Mutating a minibinder against a bacterial DNA cytosine methyltransferase

Target methyltransferase sequence: MSSANIPSPYKRAGYDVYQVDIKLGIDILELQPEDIPDNVYGILAAPPCTDFAGSGAQYWKAKDLDGRTDSSLALVDKTLEIISWCDPKFWVLENPVGRLSKLRPQLGDPWYFQPWHYGDAYTKKTGLWGTFNKDLIKQEVTPDPNSWIMKLGGKSERTKELRSMTPLGFAEAFFKANP

Starting minibinder sequence, 67 residues: MTKEERLERLRFELRNLQMRLQVVLADKEDEAEGDPKSLIPEEEKLSEEEYRRRIRHVERLIEEVER

Computed backbone of the complex, before any changes:
Amino acid sequence: MSSANIPSPYKRAGYDVYQVDIKLGIDILELQPEDIPDNVYGILAAPPCTDFAGSGAQYWKAKDLDGRTDSSLALVDKTLEIISWCDPKFWVLENPVGRLSKLRPQLGDPWYFQPWHYGDAYTKKTGLWGTFNKDLIKQEVTPDPNSWIMKLGGKSERTKELRSMTPLGFAEAFFKANP
Amino acid sequence: MTKEERLERLRFELRNLQMRLQVVLADKEDEAEGDPKSLIPEEEKLSEEEYRRRIRHVERLIEEVER
């Protein structure tokens, strides 16, 4: 579960959505099976990506040496553990293109998408792992050849959210394929 | 064009406008905080006010089609 846009179509359709996010004061690493609602139907996960994303490759060595890589991998591992507790009908783990596949090869090959496949005119190649219906209905548009999001140079909260959020069009297409 | 097809196109346009507004707002917030300027050409951006105006227009069109 995350604060990304991907749960929004489920909320609008009347599903009970349980969000786990550090911004809501919930430490995912401390979660126990008794903290999780019974009969979880689906899990949509987007653990923090900054330590794995290819755009930050120049910092990977420093992150490995100071423990940030291990801390971020612990979040991924815990997410997978929670998924195993729930045995949901579908689940997805989202991360941008980067090194997570190499750090956790047991995940296998990701299924990739771009925002512009589903109506959002920008690029942000993103990998998905999990058990879900991959037959999503596309709404292809012409992407901006230089994604506006990638041209932002700052560190404001809004810039960080824009760089991390799930494209709205993908979220709708995912829901239609995985109701 | 069916009602559903028209609504789909309007909602896609609305999402694109909303994204552009958020990027313009982020660019302003970054600049105000003394961060590096974005690489977005100034001639490609509309003002915040213009994006908000276009959003309101598309929202009104959606309401009219849904009636």

The site ran from target residues G119 and Q139, across a largely nonpolar surface including W148, L152 and M165, to a polar region spanning G154 to T159. The binder laid its first helix along this surface, and the following loop reached target W148 and K151. Throughout, residues numbered above 100 belong to the target and all others to the binder.

All structures and outcomes described here were predicted by computer, and none was checked by experiment. Each mutant was made from and compared with the reference, the best design up to that point.

The first mutant was R20G + Q22G + I40V. R20 and I40 had rested against W148, I40 also met K151, and Q22 touched L162 and hydrogen-bonded to R158. Predicted affinity decreased sharply, and no reliable bound arrangement emerged. The glycines probably destabilized the helix as well as removing side-chain contacts.

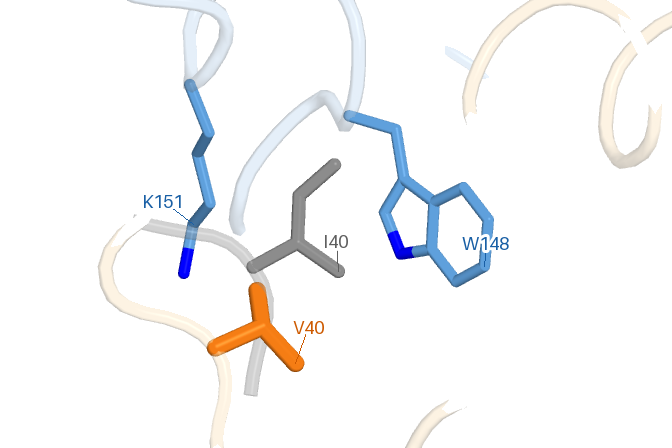
I40V near target W148 and K151, overlaid on the reference pose, with the old side chain gray, the new one orange and target residues blue. In every panel, a dashed line is a polar contact in that particular model; some don't hold up in repeat predictions, and the text doesn't count them.

In E8Q + V23R + D30L, the original E8 had hydrogen-bonded to Q139, V23 lay against W148 and L152, and D30 hydrogen-bonded to S156 and T159. The mutant ranked far worse and could not be placed with confidence. A charge in a nonpolar patch and a hydrocarbon among polar groups were both plausible causes.

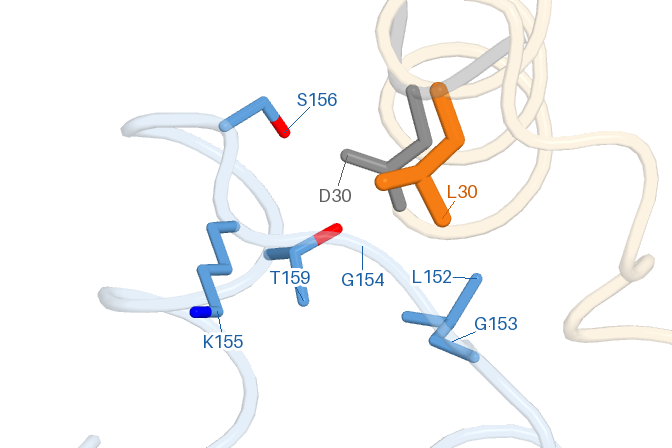
D30L overlaid on the reference pose, near target G154, S156 and T159.

F12R + Q22V + L25D altered the phenylalanine beside G119 and Q139, along with residues touching R158. It scored far below the reference, with no dependable binding geometry. Valine and aspartate are relatively poor helix formers, which may have compounded the loss of nonpolar surface at position 12.

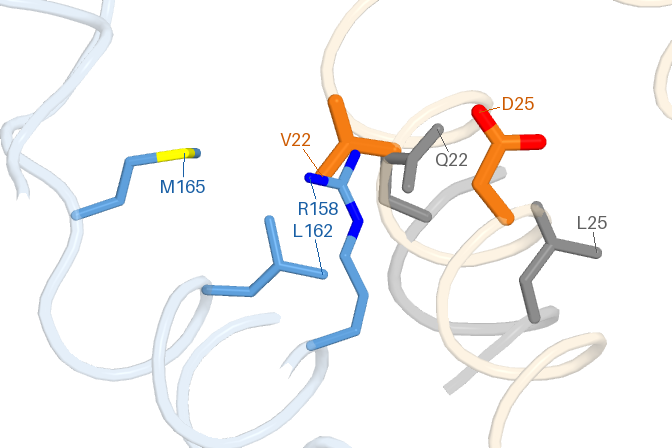
Q22V and L25D with target R158, L162 and M165.

D35N + I40V changed the binder's loop, where D35 had touched G154 and hydrogen-bonded to the K155 backbone, and I40 met W148 and K151. Predicted affinity increased, and this mutant became the reference. V40 kept the same partners, while N35 simply leaned on K155, whose backbone now bonded to D30. Removing a negative charge near D30 may have helped it settle against the target loop, though neither mutation was tested alone.

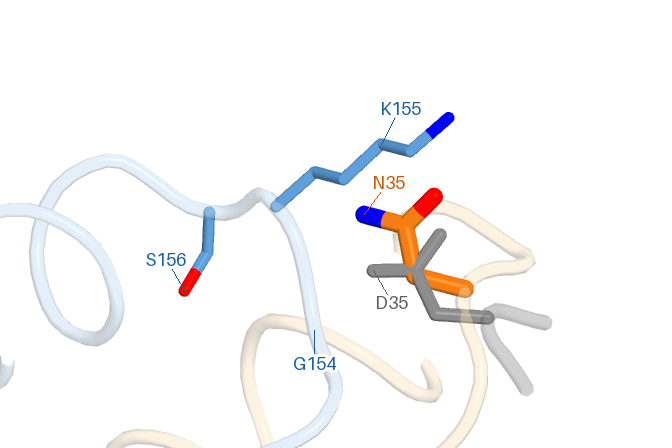
D35N beside target G154, K155 and S156.

E8Q + E29D modified a hydrogen-bond partner of Q139 and a salt-bridge partner of R158. The ranking was essentially unchanged, and the reference stayed. Q8 only grazed Q139, whereas D29 preserved the salt bridge, suggesting that the bond to Q139 mattered little and that a shorter acid sufficed for R158.

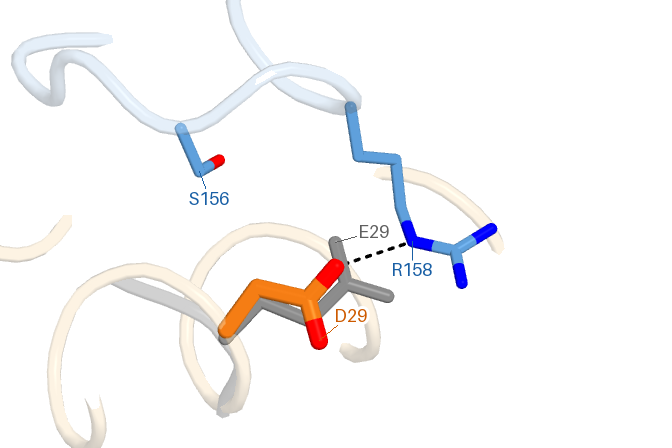
E29D with target S156 and R158.

Next came R15M + Q22L + E33F. R15 had formed a salt bridge with D120 and touched L168, Q22 bonded to R158, and E33 lay against S156. The mutant was predicted to bind much more weakly. M15 retained L168 and L22 met L162 and M165, but their polar bonds were gone, and F33 found no lasting partner. Losing the charge pair with D120 was one likely cost.

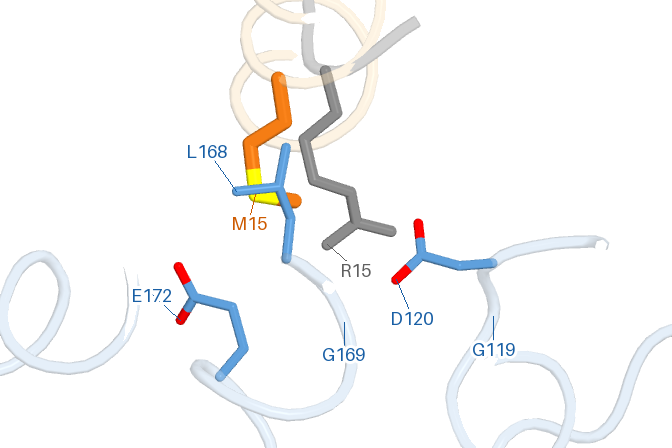
R15M near target D120 and L168.

F12Y + E29D + D30Q involved a ring now only brushing G119 and Q139, the acid paired with R158, and the aspartate bonded to K155, S156 and T159. It underperformed severely in silico, and its placement was uncertain. Since E29D had been tolerated earlier, suspicion fell on the tyrosine or on Q30, perhaps too long for the hydrogen-bond network.

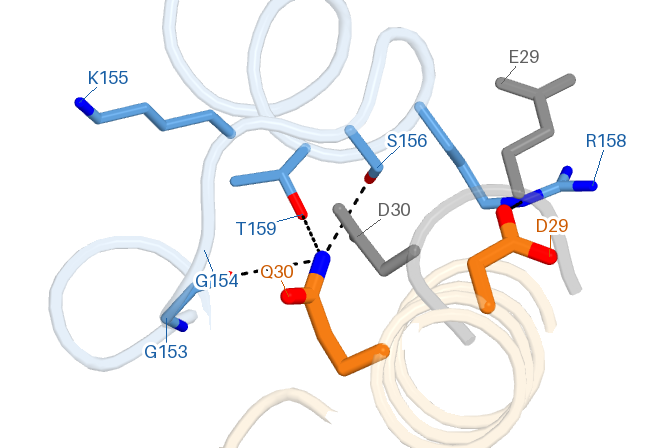
D30Q and E29D with target K155, S156, R158 and T159.

In A26L + E33N + L39N, A26 had sat against R158 and T159, E33 against S156, and L39 against K151, to which it also bonded backbone to backbone. Predicted affinity fell steeply, leaving no trustworthy model of the complex. Leucine may have been too bulky for the space that alanine occupied.

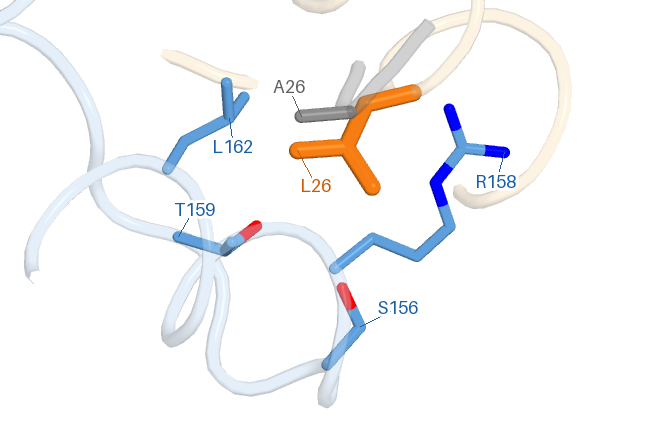
A26L among target S156, R158, T159 and L162.

F12M + R20Y + D30N replaced the loosely held phenylalanine, the arginine on W148 and the aspartate bonded to K155, S156 and T159. This mutant ranked worse. M12 reached G119 and V141, Y20 bonded to the A121 backbone, and N16 gained bonds to the G119 and A121 backbones. N30 kept S156 and T159 but lost K155. Reduced coverage of W148, or a neutral amide accepting hydrogen bonds less well than a carboxylate, may have outweighed the gains.

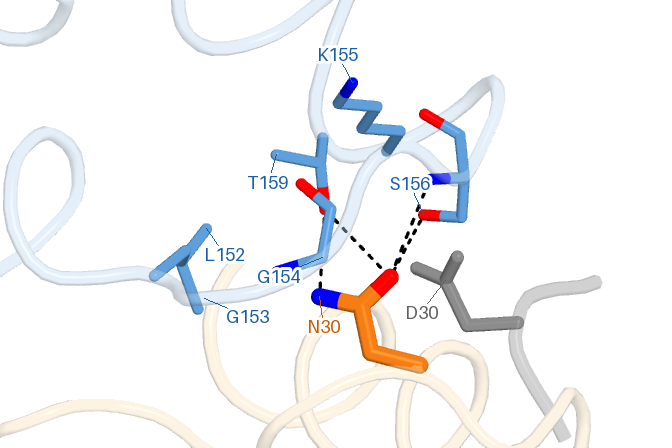
D30N beside target G154, K155, S156 and T159.

F12I + Q22N + E29D again changed the residue skimming G119 and Q139, and shortened the side chains bonded to R158. It was predicted to bind more tightly and became the reference. I12 settled against G119 and Q139, N22 kept L162 but released R158, and D29 held the salt bridge. N16 gained hydrogen bonds to the G119 and A121 backbones, so the smaller side chains may together have seated the helix better.

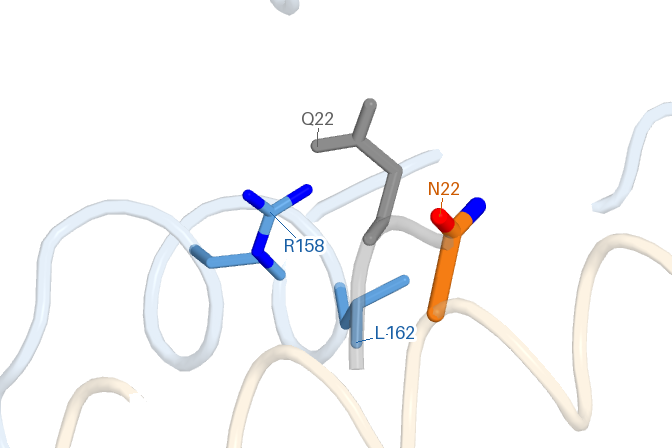
Q22N with target R158 and L162.

A26E + L39Q altered the alanine facing R158 and T159 and the leucine on K151. The pair scored far below the new reference. E26 hydrogen-bonded to S156 and T159, but D30 lost its bonds to K155 and S156, and Q39 scarcely reached K151. The glutamate apparently competed with D30, illustrating how a new hydrogen bond can come at the expense of existing ones.

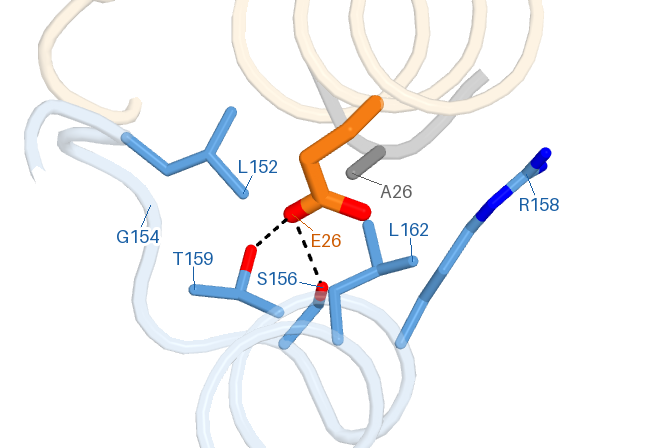
A26E among target L152, S156, R158 and T159.

L25Q + D29Y replaced a nonpolar contact and a salt bridge, both with R158. Predicted affinity decreased. Q25 hydrogen-bonded to that arginine, but Y29 made only glancing contact, and the neutral bond probably could not make up for the lost charge pair.

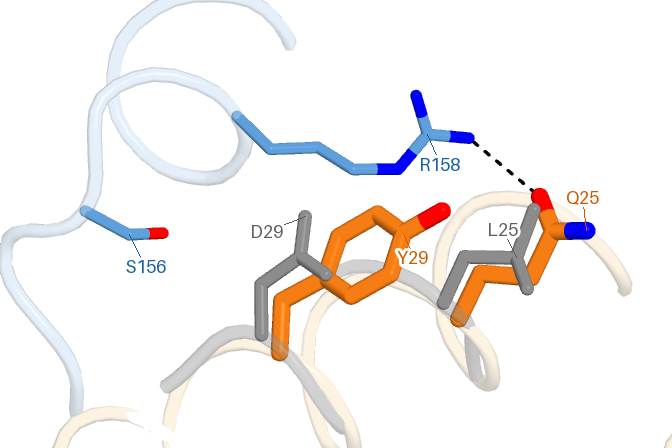
D29Y and L25Q near target S156 and R158.

In R9K + D27F + V58T, only D27 had been in touch with the target, and only lightly, at L152. The mutant scored level with the reference and was not kept. F27 lay against K151 and L152, while K9 and T58 stayed clear of the interface. Any benefit from the ring may have been offset by contacts lost at A26 and D30, or by the accompanying mutations.

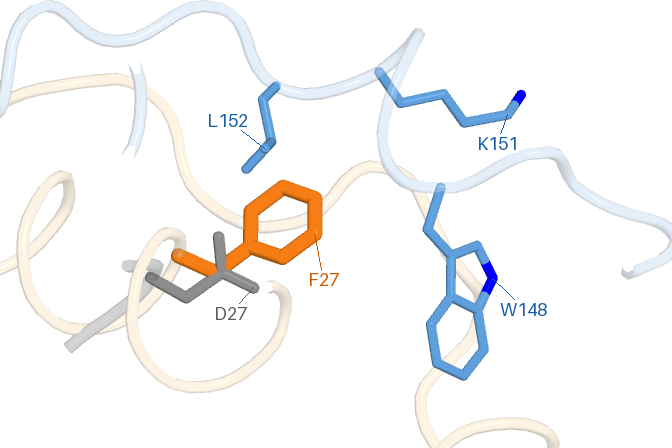
D27F with target W148, K151 and L152.

N16Q + M19S changed the asparagine bonded to the G119 and A121 backbones and the methionine lying on W148 and M165. It was predicted to bind more weakly. Q16 held no persistent contact, and S19 merely brushed I149. The longer amide probably misfitted the backbone groups, while serine was likely too small and polar for the hydrophobic surface.

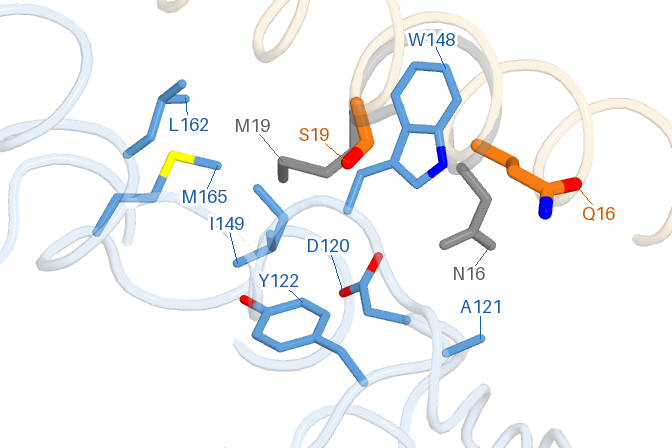
M19S and N16Q near target A121, W148, I149 and M165.

D27F + S38Q + K45L affected residues with little hold on the target: D27 grazed L152, S38 grazed K151 and L152, and K45 had no regular partner. The mutant outperformed the reference in silico and replaced it. F27 now covered W148 and L152, L45 also met W148, and E44 gained a hydrogen bond to that tryptophan, which Q38 only skimmed. Because D27F had brought no net gain in other company, the likely explanation was a joint enclosure of W148 by helix and loop.

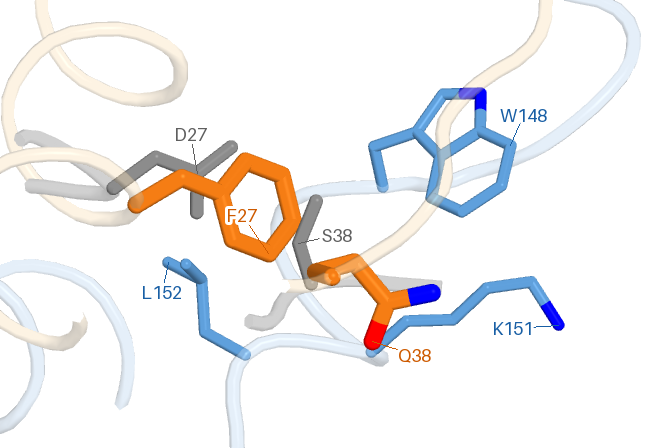
D27F and S38Q beside target W148, K151 and L152.

In N16Q + L25T + L45E, N16 had bonded to G119 and A121, L25 rested on R158, and L45 on W148. The result ranked far worse. Q16 traded its backbone partners for a bond to D144, T25 stayed on R158, and E45 left W148, which also lost its bond to E44. Disruption at both the backbone site and the tryptophan probably contributed.

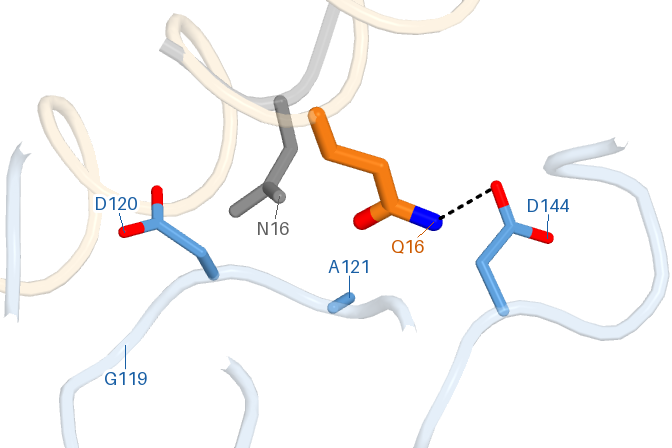
N16Q with target G119, D120, A121 and D144.

R15L + R20K + N35D followed. R15 had bonded to D120 and the Y118 backbone, R20 now paired with D144, and N35 lightly touched G154 and K155. Predicted affinity decreased. K20 kept the salt bridge and D35 regained its bond to K155, whereas L15 touched D120 and L168 without polar bonds. The loss of R15 was a plausible cause, although restoring the charge at position 35 could also have hurt.

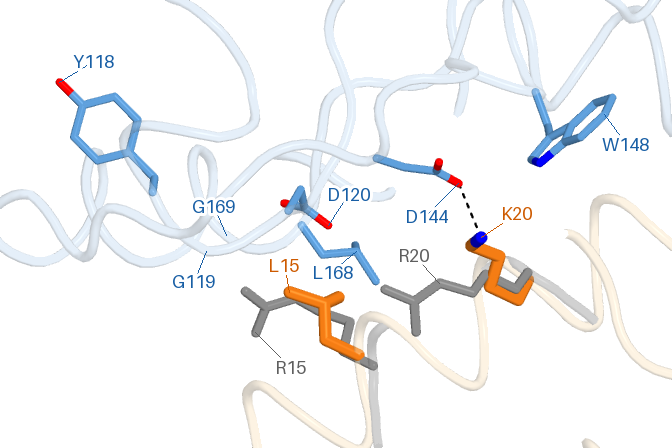
R15L and R20K near target Y118, D120, D144 and L168.

F27N + Q38R + L45V changed the ring on W148 and L152, the glutamine skimming W148 and the leucine resting on it. This mutant scored below the reference. N27 hardly reached L152, R38 moved to G153, and both V45 and E44 lost touch with W148. Uncovering the tryptophan was the likely penalty.

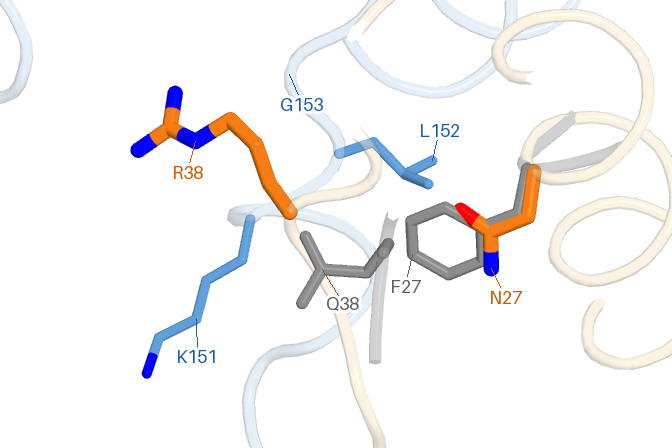
Q38R and F27N near target K151, L152 and G153, with the reference overlaid on the mutant's pose.

The best design overall was therefore F12I + Q22N + D27F + E29D + D35N + S38Q + I40V + K45L. It ranked far better than the starting binder, and its interface was predicted with confidence.

Its sequence: MTKEERLERLRIELRNLQMRLNVVLAFKDDEAEGNPKQLVPEEELLSEEEYRRRIRHVERLIEEVER

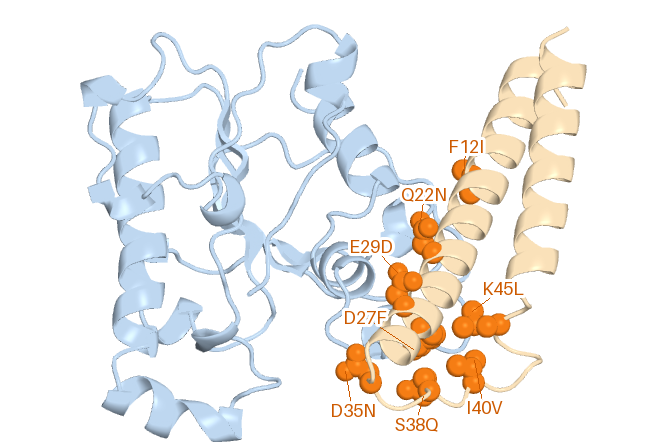
The whole final complex, with the target pale blue, the binder pale orange and side chains that differ from the start as orange spheres.

The predictions favored a helix with a nonpolar center and polar anchors on either side. On one side, R15 paired with target D120, and the short amide of N16 bonded to the G119 and A121 backbones, with I12 alongside and R20 reaching D144. On the other, an acid at position 29 met target R158, and D30 bonded to S156, T159 and the nearby backbone. Between them, M19, V23 and F27 covered target M165, I149, W148 and L152, while V40, P41, E44 and L45 in the binder's loop closed around W148.

The predictions disfavored glycines in the helix, larger residues in place of A26, replacements for R15, N16 or D30, loss of the acid at position 29, and polar or charged side chains in place of M19, V23, F27, L39 or L45. Because every mutant combined mutations, these preferences remained inferences about individual positions. The favored pattern was to add nonpolar cover around W148 while keeping both polar anchors in place.